Nanobody designs against an MmcQ/YjbR family DNA-binding protein

Target, an MmcQ/YjbR family DNA-binding protein: MQSQRFGPDCEVFKIFDKMFMLIGAYSGKLLVTIKCKPEKSLEYQELYPLISAGYHLNNKHWISIASGDEITADLLQDLIKDSYDLVAGKLPVKERKLIQNV

Starting nanobody, numbered sequentially along the chain: QVQLVESGGGLVQVGGSLRLSCVVSGSIFSRSVVGWYRQAPGKRREMVADIIPVDITDYAGSVKGRFTISRDNAKKTSYLQMNNVKPEDTGVYYCRLNNQGDYWGQGTQVTVSS

Backbone model:
């Protein structure tokens, strides 16, 4: 992967030109980084040992999720969708209409 | 309120070893990213190593295999073990604590002599 900021083992996921998720591999372990409101970020970090402040990002609005039994597929899916919705909701009206028609 | 104090810097010969320590007070150490950064004269500060809460580590390519970051949550201390040092490792080494904001130490000088 091509971003020098995130290194060669990182995949960046975007809505148009806005990032909503980063997946990085570090020492053979995956770290999923997604956008999150600052108050929810603190809440998740307190509840889940495997969730920490967003790695490599201005981290008031991002969290990083390591893999492990306490991170269920349902929880991870919800966190990813919330990140997508946060980013999508801030798009210009034209772009928001385009993703609603898909 | 949050204080980071680096120690262990000094003069070390090429190929030698040095261990840096960073003691943190007044913070949520165990739930933060702890990192070591360095700055050589005339250059930008660059990441050397990070350790995140579940001990996932990340290294700059130039130090991978030679440097090891670790942490002791009970002592609120991070360590950077520097092995097989090279002249390009010379610089001021800063400890960084990151969770909802950045905190930096004052730095410790490492000088690699040939």

All structures and all changes in binding described here were computed, not measured.

1. N98S/Q100H changed two CDR3 residues of the starting nanobody, which was the first reference. Asn98 had hydrogen-bonded to target Asn59, while Gln100 had bonded to target Ser41, touched Leu42 and Lys60, and reached Asn59 through its backbone. In this variant, the predicted interaction was greatly weakened. No reliable pose emerged. Disrupted hydrogen bonds may have been responsible, but the two changes could not be separated.

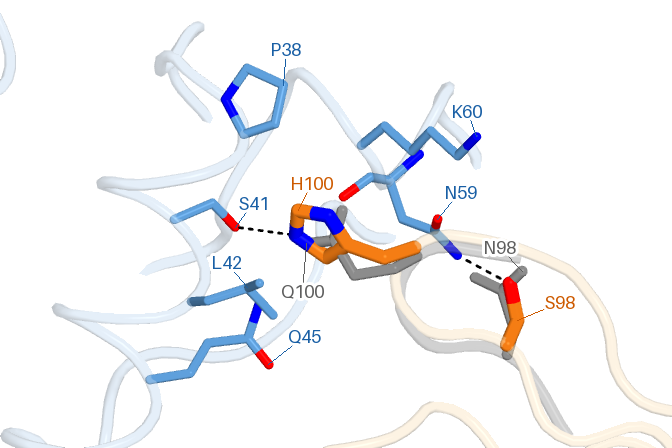
N98S/Q100H near target Ser41, Leu42, Asn59 and Lys60, with old side chains gray, new ones orange and target residues blue. Here and below, any dashes link polar atoms that lie close in one sampled model; the text follows the consensus of the predictions, so the two can differ.

2. Q100E changed only the glutamine that had met Ser41 and Leu42 on a target helix. The predicted result was a large setback. The nanobody could not be placed with confidence. Glutamate keeps the shape of glutamine but is charged and cannot donate a side-chain hydrogen bond, so an acid probably suited this spot poorly.

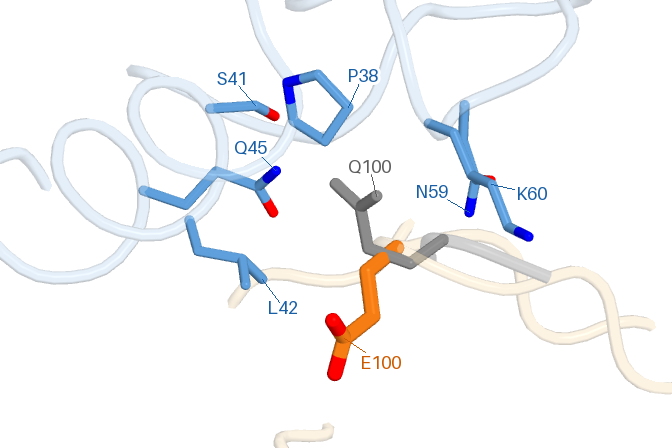
Q100E beside target Ser41, Leu42, Gln45 and Asn59.

3. D50G removed a CDR2 side chain that had both hydrogen-bonded to and rested against Tyr55, in a target loop. Its computed effect on binding, judged against the reference, was a large reduction. The pose became uncertain, suggesting that the carboxylate's hold on the tyrosine had helped anchor the complex.

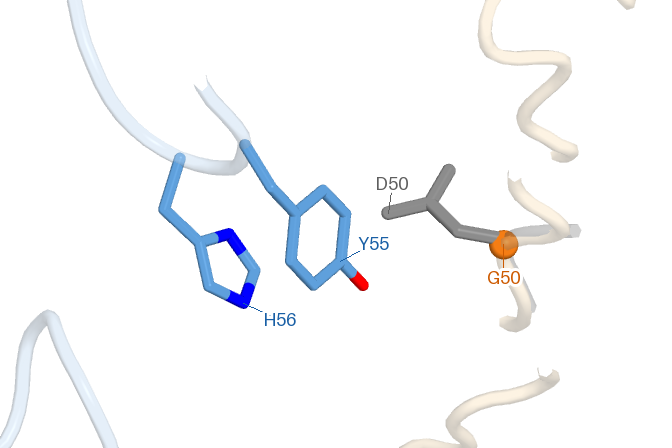
D50G laid onto the earlier design's pose, with target Tyr55 and His56.

4. I52L/Q100G altered CDR2 Ile52, which had touched target Leu31 and Tyr55, and removed the Gln100 side chain from beside target Ser41 and Leu42. The variant was predicted to bind about as well as the reference, which was retained. Leu52 kept the same partners, Gly100 made no lasting contact, and binder Asn99 lost its hydrogen bond to target Gln45. The glutamine's contacts therefore seemed dispensable, at least alongside Leu52.

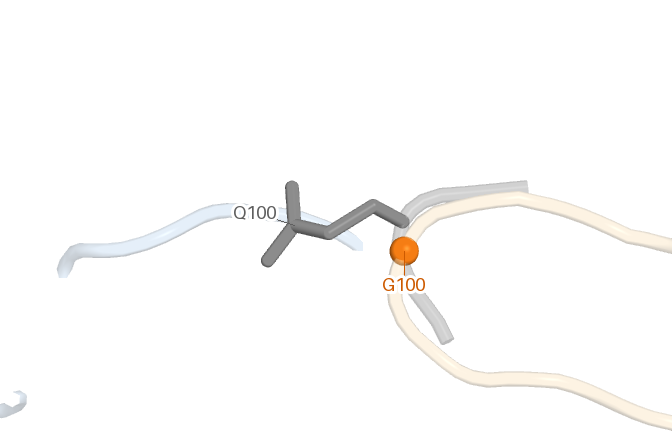
Q100G, with the old binder laid onto the new pose and no target residue near enough to draw.

5. I56M replaced a CDR2 isoleucine that had lain against target strand residues Tyr26 and Lys29. The modelled interaction was preserved, and the reference stayed. Met56 also reached target Leu31, and binder Ile52 gained contact with target Tyr26. The site apparently accepted a longer hydrophobic chain, though the extra contacts brought no clear benefit.

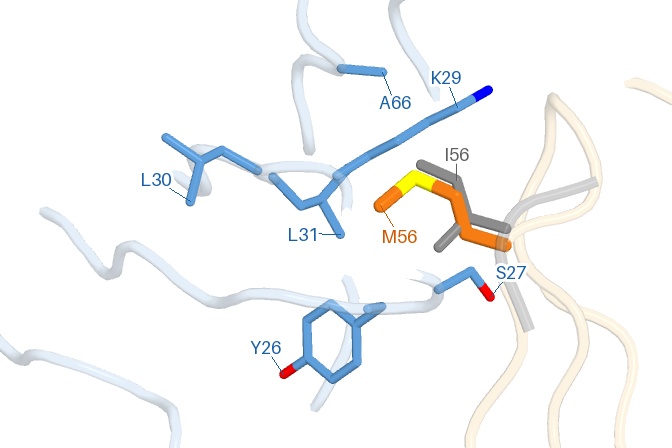
I56M among target Tyr26, Lys29, Leu31 and Ala66.

6. V54G/N99R changed CDR2 Val54, which had touched target Leu50, and CDR3 Asn99, which had hydrogen-bonded to target Gln45 and touched Ala53. The prediction was an improvement, and this design became the reference. Arg99 formed a salt bridge with Glu46 on the target helix, while Gly54 only grazed target Lys29, Leu50 and Ala66. Binder Arg31 gained a bond to the Glu46 backbone, and binder Ile56 reached target Ala66. The charge pair, the reduced bulk or both could have helped.

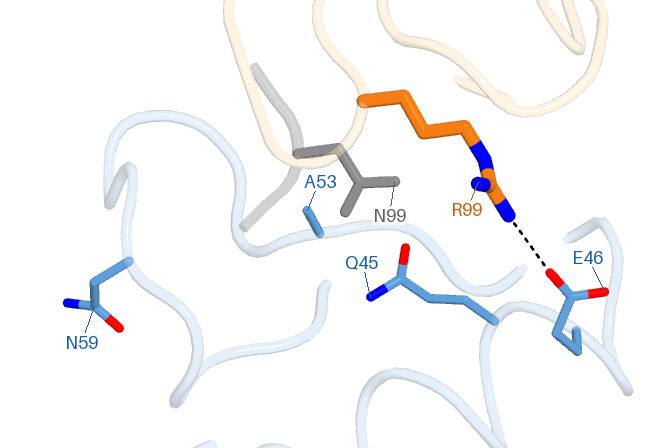
N99R with target Gln45, Glu46, Ala53 and Asn59.

7. R31F replaced the CDR1 arginine that had hydrogen-bonded to the backbone of target Gln45 and Glu46. Relative to the new reference, predicted binding fell sharply. No dependable pose was found. A phenyl ring cannot donate hydrogen bonds to backbone carbonyls, which probably accounted for part of the loss.

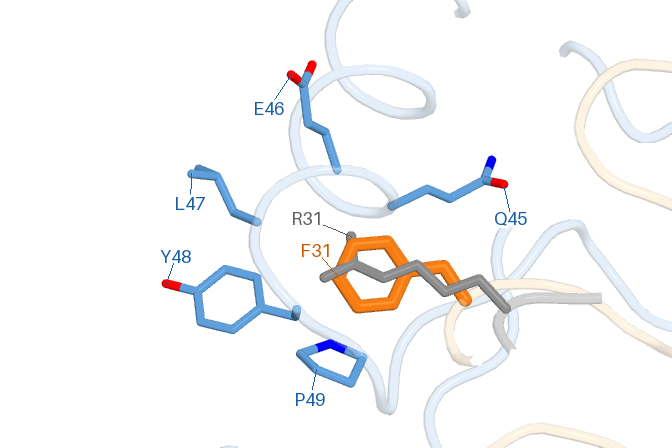
R31F beside target Gln45, Glu46 and Pro49.

8. N98W put a large aromatic residue in place of CDR3 Asn98, which in this reference had only brushed target Asn58. The variant behaved in the predictions as an equivalent binder and was not adopted. Trp98 lay against target Ala53, Gly54 and Tyr55, but binder Thr57 lost its backbone hydrogen bond to target Ser27. The gain and loss may have cancelled.

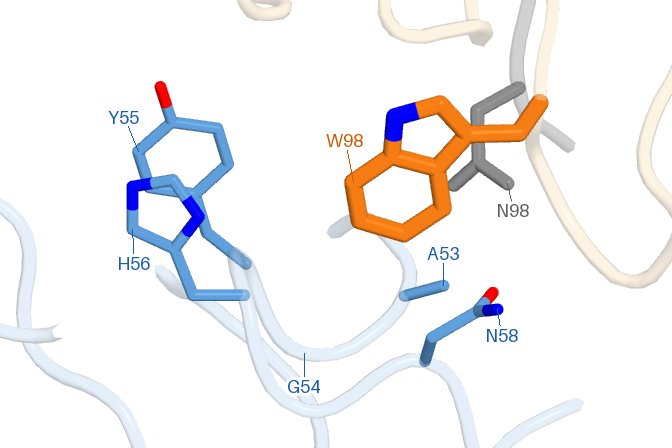
N98W with target Ala53, Gly54, Tyr55 and Asn58.

9. I52L, now alone, changed the CDR2 residue that had contacted target Leu31 and Tyr55. The predicted interaction was essentially unchanged, and Ile52 stayed in the reference. Leucine met the same residues, suggesting that this hydrophobic patch accepted either branching pattern.

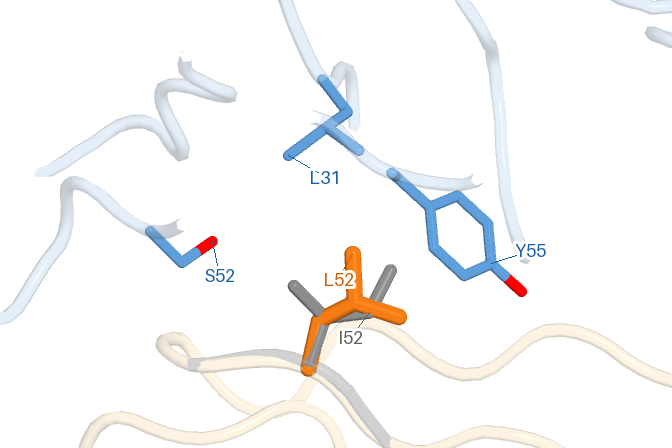
I52L with target Leu31, Ser52 and Tyr55.

10. G54A added a methyl group to the CDR2 glycine that had skimmed target Lys29, Leu50 and Ala66. This was a predicted setback. Ala54 made the same faint contacts, but binder Ile56 lost its packing against target Leu31 and Ala66. The loop may have needed glycine's small size or backbone freedom to seat that neighbour.

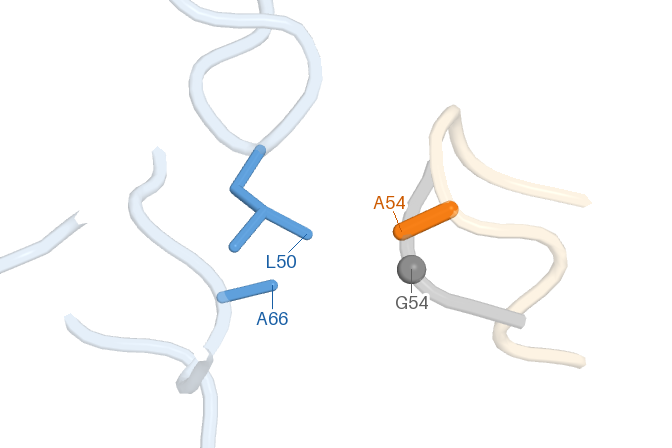
G54A near target Leu50 and Ala66.

11. R31M substituted a flexible, uncharged chain for the CDR1 arginine that had bonded to the backbone of target Gln45 and Glu46. The computed effect was a reduction in binding against the reference. Met31 rested on Glu46 without those hydrogen bonds. Together with R31F, this suggested that nonpolar contact could not replace arginine's donors.

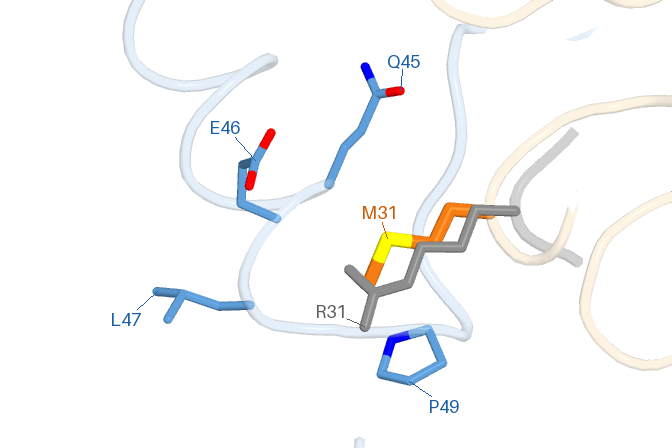
R31M beside target Gln45, Glu46, Leu47 and Pro49.

12. D55G removed a CDR2 aspartate that had made only marginal contact with target Lys29. The variant was modelled as a severely compromised binder. It had no well-defined pose, an effect that so slight a contact did not explain. The aspartate may have supported the loop's shape or attracted the lysine from a distance.

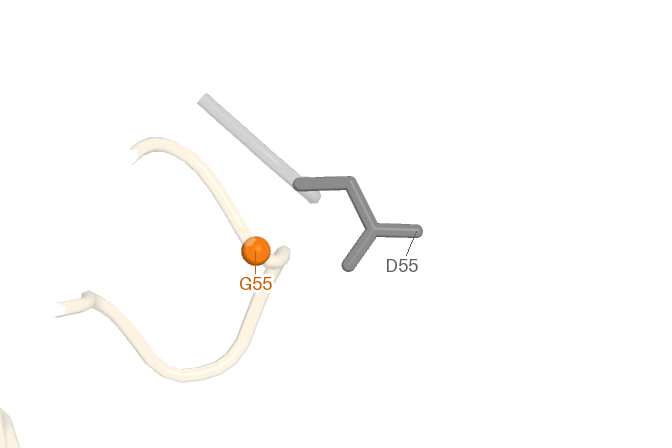
D55G, with no target residue close enough to be shown.

13. I56T placed a smaller, polar residue where CDR2 Ile56 had nestled among target Tyr26, Lys29, Leu31 and Ala66. In this variant, the predicted interaction was much weaker. No convincing placement emerged. Threonine probably filled the site poorly and brought a hydroxyl into largely nonpolar surroundings.

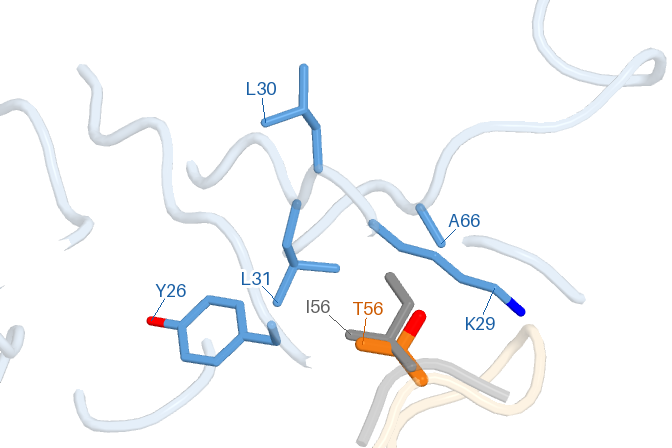
I56T among target Tyr26, Lys29, Leu31 and Ala66.

14. I56L exchanged the same isoleucine, with its contacts to target Tyr26, Lys29, Leu31 and Ala66, for its isomer. The computed outcome was an improvement, and Leu56 joined the reference. It kept Tyr26, Lys29 and Leu31 but not Ala66, and binder Thr57 lost a hydrogen bond to target Ser27. The contacts did not explain the gain, though leucine's shape may have fitted with less strain.

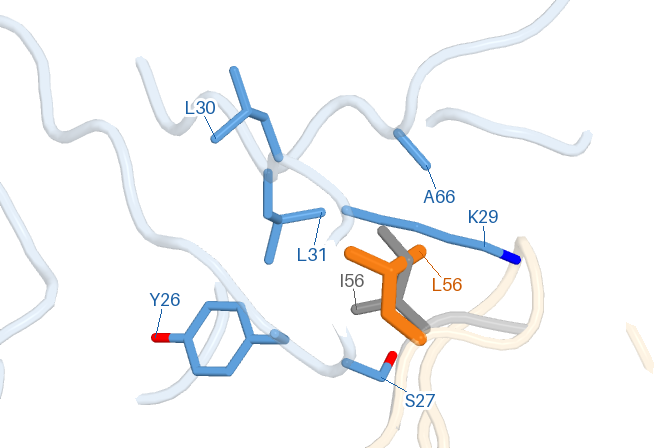
I56L with target Tyr26, Ser27, Lys29 and Leu31.

15. I52L/P53H changed adjacent CDR2 residues: Ile52 had touched target Leu31 and Tyr55, and Pro53 had sat against target strand residue Ser52. Judged against the reference, predicted binding was greatly reduced. Leu52 kept the same partners, while His53 contacted target Leu50, Ile51 and Ser52 and hydrogen-bonded to the serine. Because I52L had been neutral in an earlier background, histidine was the likelier cause.

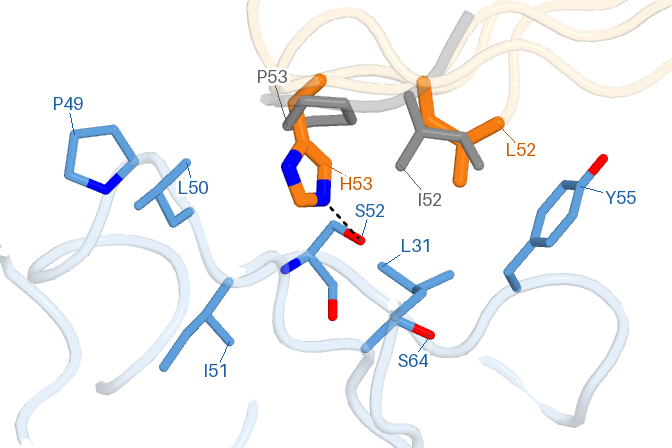
I52L/P53H with target Leu31, Leu50, Ile51, Ser52 and Tyr55.

16. V33T introduced a hydroxyl at CDR1 Val33, which had leaned on target Tyr55. The variant was predicted to be an improved binder and became the reference. Thr33 kept the tyrosine contact, and binder Asp50 gained a hydrogen bond to target His56. A polar residue of similar size may have helped arrange the nearby hydrogen bonds without disturbing the packing.

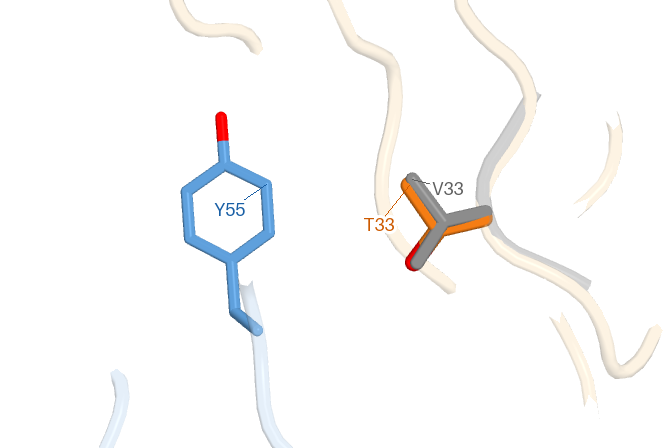
V33T beside target Tyr55.

17. P53H, on its own, replaced the CDR2 proline that had rested on target Ser52. The modelled interaction was greatly weakened. His53 touched target Pro49 through Ser52 and bonded to the backbone of Pro49, Leu50 and Ile51. Binder Arg31, Ile52 and Thr57 also gained contacts, but binder Asp50 and Gly54 lost their hydrogen bonds to target His56 and Lys29, respectively. In both His53 designs, proline's compact, rigid ring probably mattered more than the added contacts.

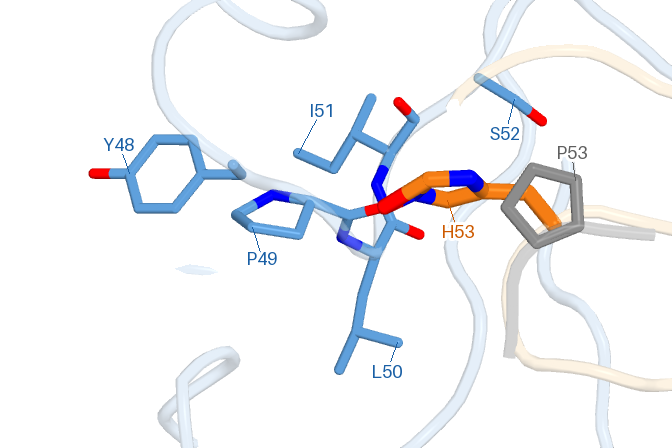
P53H along target Pro49, Leu50, Ile51 and Ser52.

18. Q100E/G101Y changed CDR3 where Gln100 had touched target Leu42 and the Gly101 backbone had hydrogen-bonded to target Asn59. The prediction was a setback. Glu100 still met Leu42, but Tyr101 found no stable partner, and binder Asn98 also lost its bond to Asn59. The acid, the replacement of glycine or both may have contributed.

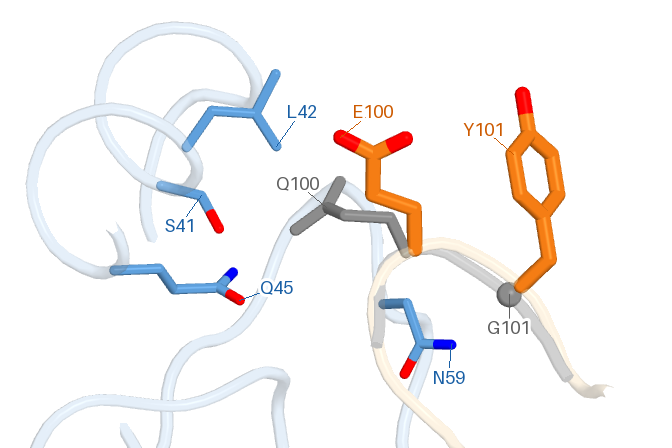
Q100E/G101Y near target Ser41, Leu42, Gln45 and Asn59.

The best design overall was design 16, which carried V33T/V54G/I56L/N99R. It was predicted to bind far better than the starting nanobody, with moderate confidence in its modelled interface.

Final sequence: QVQLVESGGGLVQVGGSLRLSCVVSGSIFSRSTVGWYRQAPGKRREMVADIIPGDLTDYAGSVKGRFTISRDNAKKTSYLQMNNVKPEDTGVYYCRLNRQGDYWGQGTQVTVSS

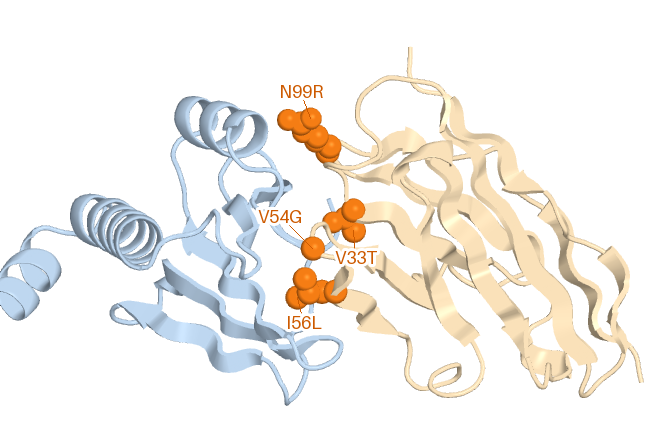
The whole final complex, with the target pale blue, the binder pale orange and side chains that differ from the start as orange spheres.

The predictions favored a binder that surrounded target Tyr55 and covered the neighbouring Tyr26, Lys29 and Leu31. Binder Asp50 and Asp58 supplied hydrogen bonds to Tyr55, while Thr33 and Ile52 packed against it, with leucine serving about as well at 52. Binder position 56 called for a sizeable hydrophobic residue, preferably leucine, and the preceding loop did best with Pro53, Gly54 and Asp55. At the target helix, the favored design used Arg31 to bond to the backbone of Gln45 and Glu46 and Arg99 to pair with the Glu46 side chain, although N99R was never tested alone. Binder Asn98 and the Gly101 backbone held target Asn59.

The predictions argued against nonpolar replacements for binder Arg31, glycine at 50 or 55, histidine at 53, alanine at 54, threonine at 56 and glutamate at 100. Added contacts alone were a poor guide: larger side chains often touched more of the target without improving predicted binding, whereas close matches in size at 33 and 56 did improve it.